# Substitutions in a nanobody against acylphosphatase

The target was acylphosphatase from Saccharospirillaceae.

Target sequence: MLCMKAWVYGKVQGVGYRMYCRKRARELGVAGYAQNLPDGRVEVLMYGEEDALSAMIDSLHEGPRFSQVLGVDVERVSTGETPPQGFMTG

Starting nanobody sequence: QVQLVESGGGLVQAGDSLTLSCAASGRTDTLLVMGWFRQHPGKEREFVASIKIYGGTTYYADSVKGRFTISRDDVKNMVYLQMNSLKPEDTAVYYCAASRSSIGVRDVNAFDYWGQGTQVTVSS

Co-folded model of the target and the binder:
């Protein structure tokens, strides 16, 4: 299991991006969250198996139909003491 | 940021094998793909092979499939290119490259970081 954070920028708020992330995460068995940031980015926390995270990251670069993803910055992070159990949107 | 250092190039005979190595250092946790490109004299860099850092999926140019193998040691932050059954047309400068994007795994323009290159010369 790996934990990663991503910051997605471009036309990614108000276009269904967070719901897209939740749908893909549920399909892949990835826990975490997708949250709109005040600066217009979407922050995505991803916890799951390495193969599932690889597929999730690919989906972040694509985004839903009306989005325009200009980039995705990733880094590895620690889960802390309690890993996420589901995938939430905020 | 990220530094890439290639090693293992040299002069070999047709039919020989050679292993190239690439050591990555710096902010390597931001990388999603690593790979190899090559540049023949007077030509543009061309894709050789790449590997996704997570999941380990590999990609190869048609010209090297079955002869070359890319692999990674994530503990050492190393990527290797095993080159078997070398031909004179494999003569080129080989570049290690890395990308922060998981898209365009074969596209030279998708790679953000580059090594300085290592010469491979295959004599007939």
């Amino acid at each position: 299991m790996l934990c990663m954070k991503a910051w997605v920028y471009g036309k990614v708020q108000g276009v269904g991006y967070r719901m897209y992330c939740r749908k893909r995460a549920r399909e892949l068995g990835v826990a975490g969250y997708a949250q709109n940031l005040p600066d217009g980015r979407v922050e995505v926390l991803m916890y799951g198996e390495e193969d599932a995270l690889s597929a999730m990251i690919d989906s972040l670069h694509e985004g839903p139909r009306f989005s325009q993803v200009l980039g995705v910055d990733v880094e590895r992070v620690s889960t802390g003491e309690t890993p996420p159990q589901g995938f939430m949107t905020g | 940021q990220v530094q890439l250092v290639e090693s293992g190039g040299g002069l070999v005979q047709a039919g020989d094998s050679l292993t190239l190595s690439c050591a990555a250092s710096g902010r390597t946790d931001t990388l999603l793909v690593m790979g190899w490109f090559r540049q023949h004299p007077g030509k543009e860099r061309e894709f050789v092979a790449s590997i996704k850092i997570y999941g380990g999926t590999t990609y190869y140019a048609d010209s090297v499939k079955g002869r070359f193998t890319i692999s990674r040691d994530d503990v050492k932050n190393m990527v290797y290119l095993q080159m078997n059954s070398l031909k004179p047309e494999d003569t080129a400068v080989y570049y290690c490259a890395a990308s922060r994007s998981s898209i365009g795994v074969r596209d030279v323009n998708a790679f953000d970081y580059w090594g300085q290159g290592t010469q491979v010369t295959v004599s007939s």

All structures and binding effects described here were predicted by computation, and none was measured in an experiment.

## Step 1: tyrosine 54 to serine

Changing tyrosine 54 to serine sent predicted binding sharply downward, and the starting design was kept. In the nanobody's CDR2 loop, Tyr54 had rested against the target's Leu2, Met4, Glu50, Ser54 and Arg76, with a backbone hydrogen bond to target Ser54. The variant could not be placed reliably on the target. Serine kept a hydroxyl but lacked the ring, which probably supplied the broad surface needed to cover this patch.

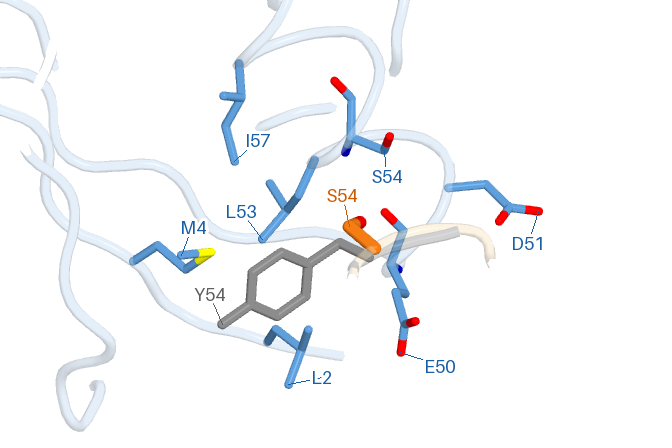
Tyrosine 54 to serine, laid onto the earlier pose, with the old side chain gray, the new one orange and target residues including Leu2, Met4 and Glu50 blue. Each close-up shows one of several predicted models, with close polar atoms joined by dashes; the text counts only contacts that most of the models share.

## Step 2: leucine 32 to glutamate and arginine 100 to serine

Leucine 32 to glutamate, together with arginine 100 to serine, gave a large loss in predicted affinity. Leu32 in CDR1 had lain against the target's Ile57 and Val74, while Arg100 in CDR3 had formed a salt bridge with target Asp73. No dependable complex emerged for the variant. Either a charge on a hydrophobic patch or the missing salt bridge could have been responsible.

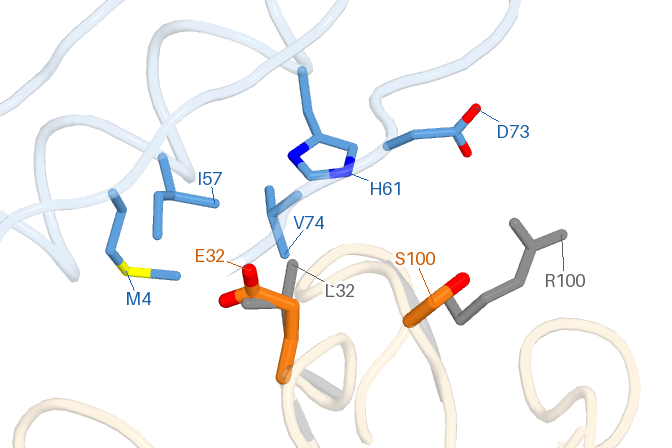
Leucine 32 to glutamate and arginine 100 to serine, laid onto the earlier pose near target Ile57, Asp73 and Val74.

## Step 3: serine 99 to leucine and serine 102 to arginine

The variant with serine 99 to leucine and serine 102 to arginine, both in CDR3, was predicted to bind more strongly than the starting design. Ser102 had hydrogen-bonded to Asp58 and His61 on a target helix. Arg102 engaged more of that helix, forming a salt bridge with Asp58, lying against Ile57 and His61, and hydrogen-bonding to the side chain and backbone of target Ser54. Its own backbone also bonded to His61.

Position 99 made no lasting contact with either side chain, so arginine was the likelier contributor, although the pair was not separated here. Both substitutions were carried forward.

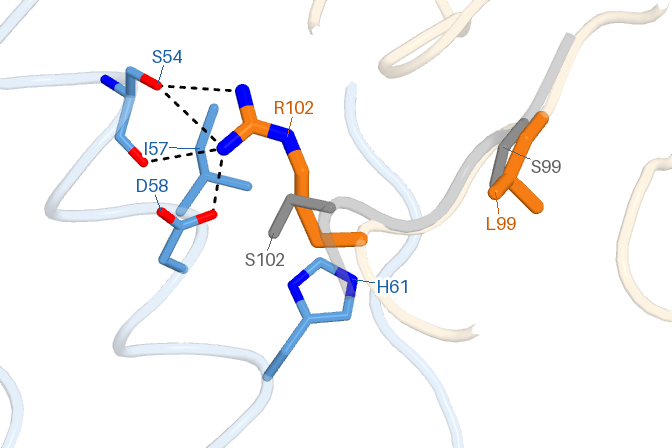
Serine 102 to arginine and serine 99 to leucine, with target Ser54, Ile57, Asp58 and His61.

## Step 4: asparagine 109 to glycine

With asparagine 109 to glycine, predicted binding fell far below that of the best design so far. Asn109 in CDR3 had made no steady contact with the target, yet the variant's placement became uncertain. The contacts did not explain this result.

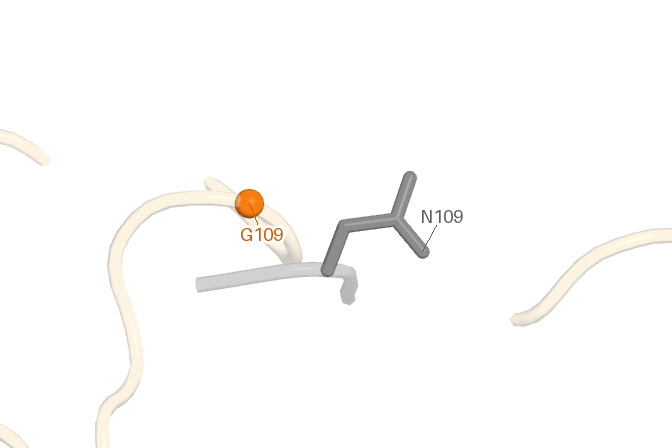
Asparagine 109 to glycine, with no target residue close enough to be drawn.

## Step 5: leucine 32 to phenylalanine and tyrosine 54 to histidine

Combining leucine 32 to phenylalanine with tyrosine 54 to histidine brought a large predicted affinity loss, and no trustworthy binding arrangement was found. Phenylalanine may have been too bulky for leucine's place against target Ile57 and Val74. Histidine, smaller than tyrosine and more polar, may have covered target Leu2 and Met4 poorly. The two effects could not be told apart.

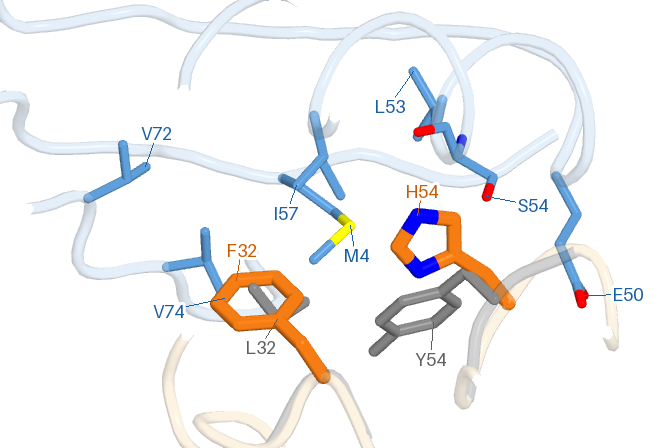
Tyrosine 54 to histidine and leucine 32 to phenylalanine, laid onto the earlier pose near target Met4, Glu50, Ile57 and Val74.

## Step 6: arginine 102 to lysine

Built from the best design so far, the arginine 102 to lysine variant was by far the weaker predicted binder. It had no well-defined position on the target. Lysine preserved the charge but lacked arginine's flat guanidinium group, so it perhaps could not engage target Ser54 and Asp58 together. That was at most a partial explanation, since the starting design had formed a modelled complex with only serine there.

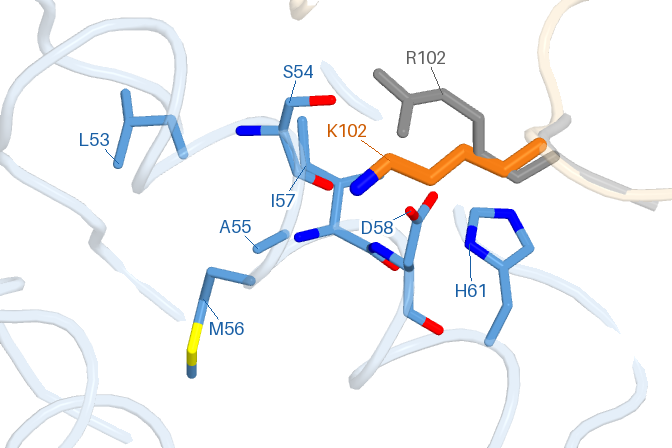
Arginine 102 to lysine, laid onto the earlier pose beside target Ser54, Ile57, Asp58 and His61.

## Step 7: tyrosine 54 to arginine

Changing tyrosine 54 to arginine drove computed binding steeply downward and left the complex unresolved. Arginine was long enough to offer plenty of surface, but it would have brought a positive charge to where the ring had met the target's hydrophobic Leu2 and Met4 and its positive Arg76. Size alone was apparently not enough.

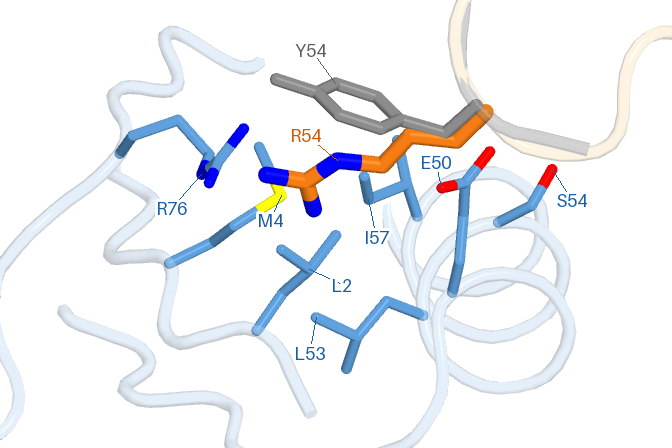
Tyrosine 54 to arginine, laid onto the earlier pose among target Leu2, Met4, Glu50 and Arg76.

## Step 8: threonine 30 to aspartate and tyrosine 54 to leucine

Threonine 30 to aspartate with tyrosine 54 to leucine produced a large loss in modelled affinity, with no reliable placement. Thr30 in CDR1 had only grazed target Val74 and Glu75, and an aspartate there might have been repelled by that glutamate. Leucine kept position 54 hydrophobic but gave up the ring's reach and flat face. Either substitution could have caused the loss.

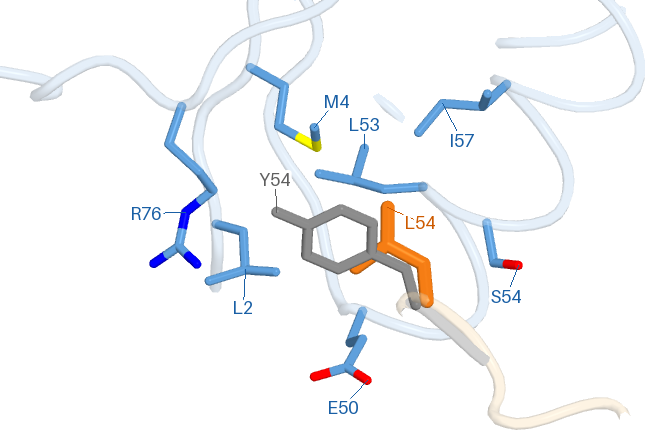
Tyrosine 54 to leucine, laid onto the earlier pose near target Leu2, Met4, Ser54 and Arg76.

## Step 9: tyrosine 54 to leucine and glycine 55 to asparagine

The variant carrying tyrosine 54 to leucine and glycine 55 to asparagine was expected to bind much more weakly than the best design so far. Its contacts could not be established. Gly55 in CDR2 had made a backbone hydrogen bond to target Glu50, which an added side chain might have disturbed. However, every variant lacking Tyr54 had fared badly, so losing the tyrosine may have been sufficient.

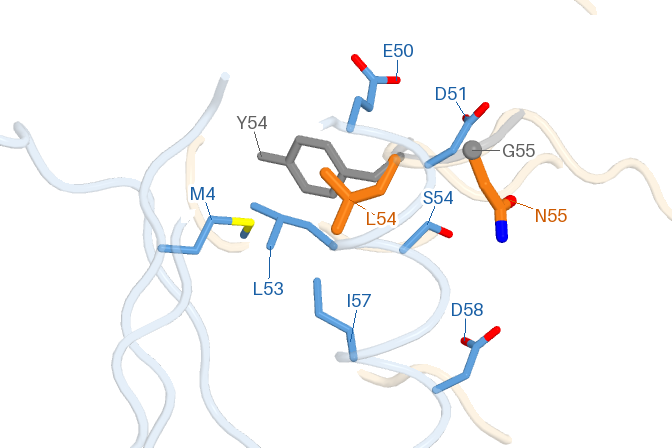
Tyrosine 54 to leucine and glycine 55 to asparagine, laid onto the earlier pose near target Met4, Glu50, Asp51 and Ser54.

## Step 10: aspartate 29 to histidine and arginine 102 to serine

Aspartate 29 to histidine plus arginine 102 to serine moved predicted binding far downward, and the nanobody found no convincing fit. Asp29 in CDR1 had leaned on target Arg76 while sitting near the like charge of target Glu75. Any relief from removing that repulsion was apparently outweighed, whether by the loss of Arg102's hold on the helix, a poor fit for histidine, or both.

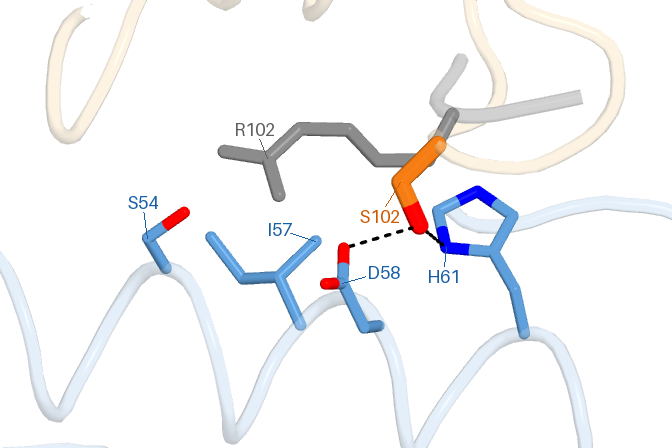
Arginine 102 to serine, with target Ser54, Ile57, Asp58 and His61.

## Step 11: valine 33 to isoleucine

Valine 33 to isoleucine yielded a gain in predicted affinity and was carried forward. Neither side chain at this CDR1 position touched the target consistently, but the nanobody's Asp29 gained a hydrogen bond to the backbone of target Arg76. The slightly larger side chain may have adjusted packing within the nanobody and settled the loop against the target strand.

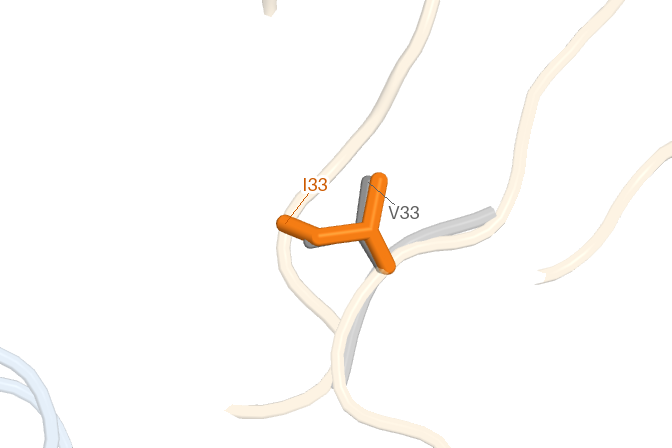
Valine 33 to isoleucine, with no target residue near enough to be drawn.

## Step 12: arginine 102 to serine

Made from the new best design so far, the arginine 102 to serine variant was the weaker predicted binder. Ser102 still hydrogen-bonded to target Asp58 and His61 and touched Asp58. Gone were the salt bridge, the bonds to target Ser54 and the packing against Ile57 and His61.

This single reversal supported a real contribution from arginine in step 3. The loss was milder than in step 10, hinting that His29 had added to the damage there, although the two variants also differed at position 33.

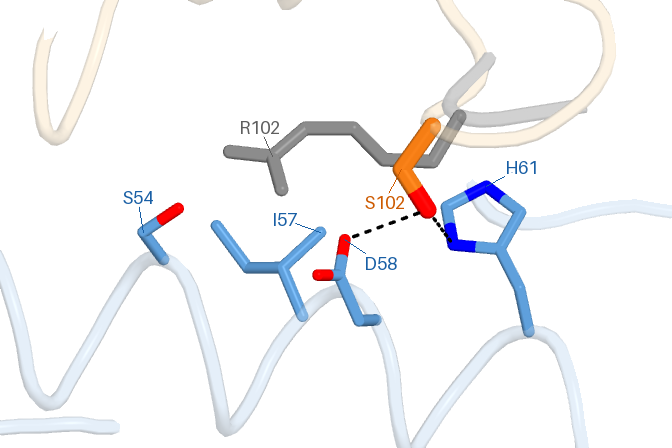
Arginine 102 to serine, beside target Ser54, Ile57, Asp58 and His61.

## Step 13: arginine 27 to histidine and serine 101 to asparagine

With arginine 27 to histidine and serine 101 to asparagine, modelled binding dropped sharply. Arg27 in CDR1 had formed a salt bridge with target Glu75, whereas His27 made no lasting contact. The nanobody's Asp29 also lost its bond to the backbone of target Arg76 and no longer sat near Glu75, suggesting that CDR1 had loosened.

In CDR3, Asn101 gained a hydrogen bond to target His61, which Ser101 had only brushed. That new bond was not enough to rescue the pair.

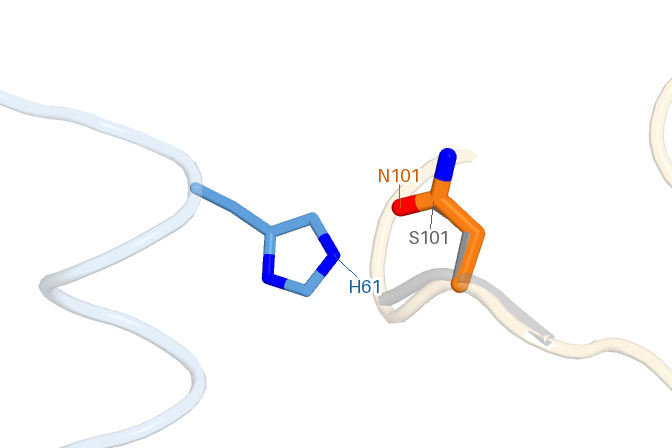
Serine 101 to asparagine, with target His61.

## Step 14: isoleucine 103 to phenylalanine and asparagine 109 to glycine

Isoleucine 103 to phenylalanine with asparagine 109 to glycine gave a predicted affinity gain, and both CDR3 substitutions were carried forward. Phe103 lay against target His61 as Ile103 had, and its aromatic ring may have suited the histidine ring better. Position 109 still had no steady contact.

The same glycine had been very damaging alone in step 4, before Ile33 and Phe103 were present. Its effect therefore seemed to depend on context, and the gain could not be assigned to either substitution alone.

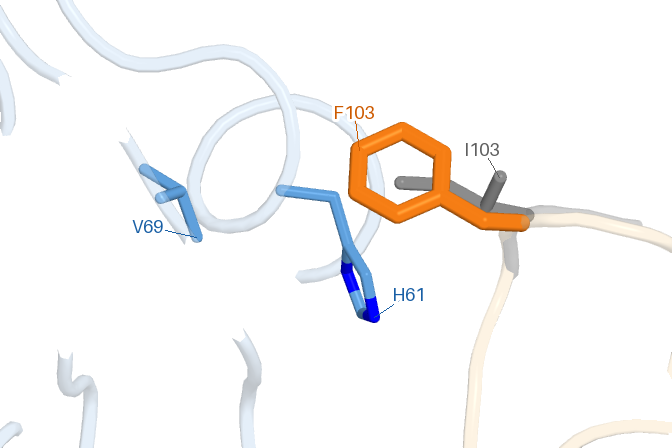
Isoleucine 103 to phenylalanine, with target His61 and Val69.

## Step 15: glycine 104 to arginine

The glycine 104 to arginine variant was predicted to be a much weaker binder than the best design so far. Neither residue at this CDR3 position engaged the target steadily, and the losses appeared elsewhere. The nanobody's Asp29 lost its packing and hydrogen bond with target Arg76, and Tyr54 no longer packed against target Ser54. Replacing a flexible glycine with a large side chain may have reshaped the loop and shifted the whole nanobody.

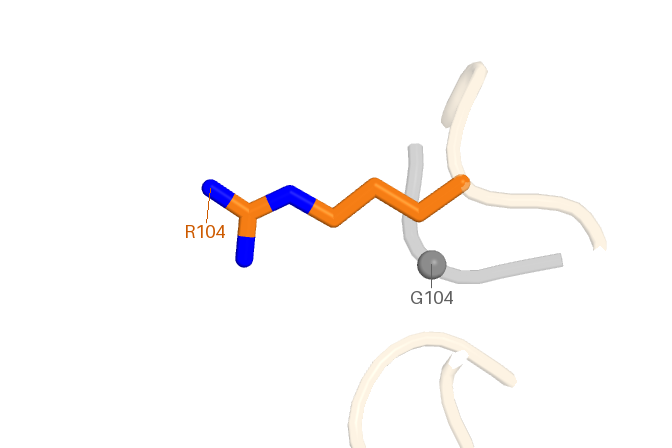
Glycine 104 to arginine, with no target residue close enough to be drawn.

## Step 16: arginine 100 to histidine

Changing arginine 100 to histidine pushed predicted binding far downward. Arg100 had formed a salt bridge with target Asp73, while His100 only skimmed target Val72 and Asp73. Shorter and mostly uncharged at neutral pH, histidine probably lacked both the reach and the charge for that pairing.

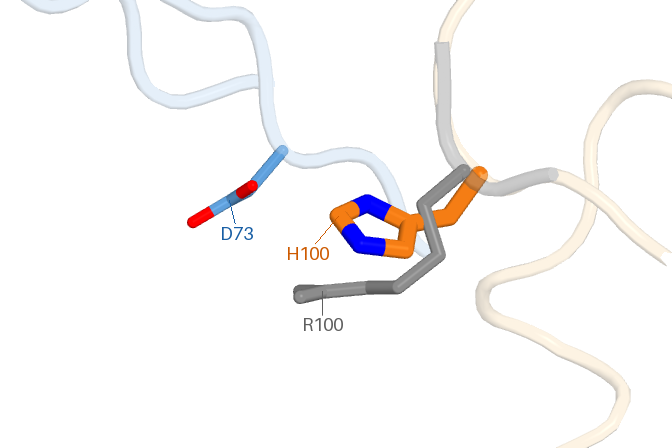
Arginine 100 to histidine, with target Asp73.

## The final design

The best design overall came from step 14 and was predicted to bind far better than the start, with a confidently modelled interface. It carried valine 33 to isoleucine, serine 99 to leucine, serine 102 to arginine, isoleucine 103 to phenylalanine and asparagine 109 to glycine.

Final sequence: QVQLVESGGGLVQAGDSLTLSCAASGRTDTLLIMGWFRQHPGKEREFVASIKIYGGTTYYADSVKGRFTISRDDVKNMVYLQMNSLKPEDTAVYYCAALRSRFGVRDVGAFDYWGQGTQVTVSS

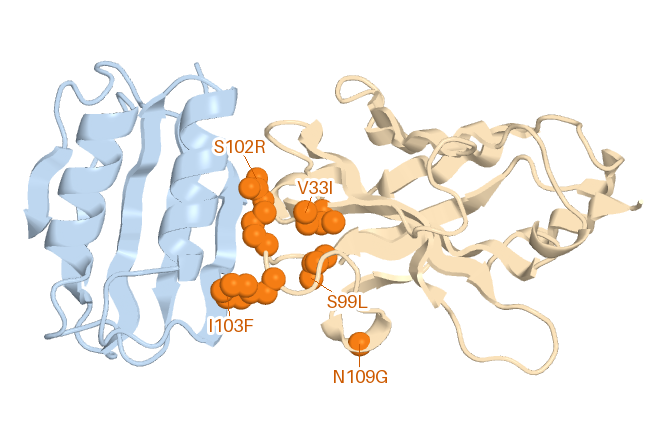
The whole final complex, with the target pale blue, the nanobody pale orange and the side chains that differ from the start as orange spheres.

## What this target wanted from a binder

The predictions favored tyrosine at nanobody position 54, spanning the target's strand residues Leu2, Met4 and Arg76 and helix residues Glu50 and Ser54. They preferred arginine at 102, lying along the target helix from Ser54 to His61, with a hydrophobic neighbor at 103, phenylalanine in the best design.

They also favored positive side chains opposite the target's acids, most clearly Arg100 against Asp73. The nanobody's Arg27 against target Glu75, Leu32 against Ile57 and Val74, and Gly55 beside Glu50 looked worth keeping, although each was changed only as part of a pair. Its Lys52 formed a salt bridge with target Asp58 but was never varied. Behind the interface, isoleucine was preferred to valine at 33.

The predictions argued against replacing Tyr54, against treating lysine at 102 or histidine at 100 as equivalent to arginine, and against putting a bulky arginine in place of Gly104.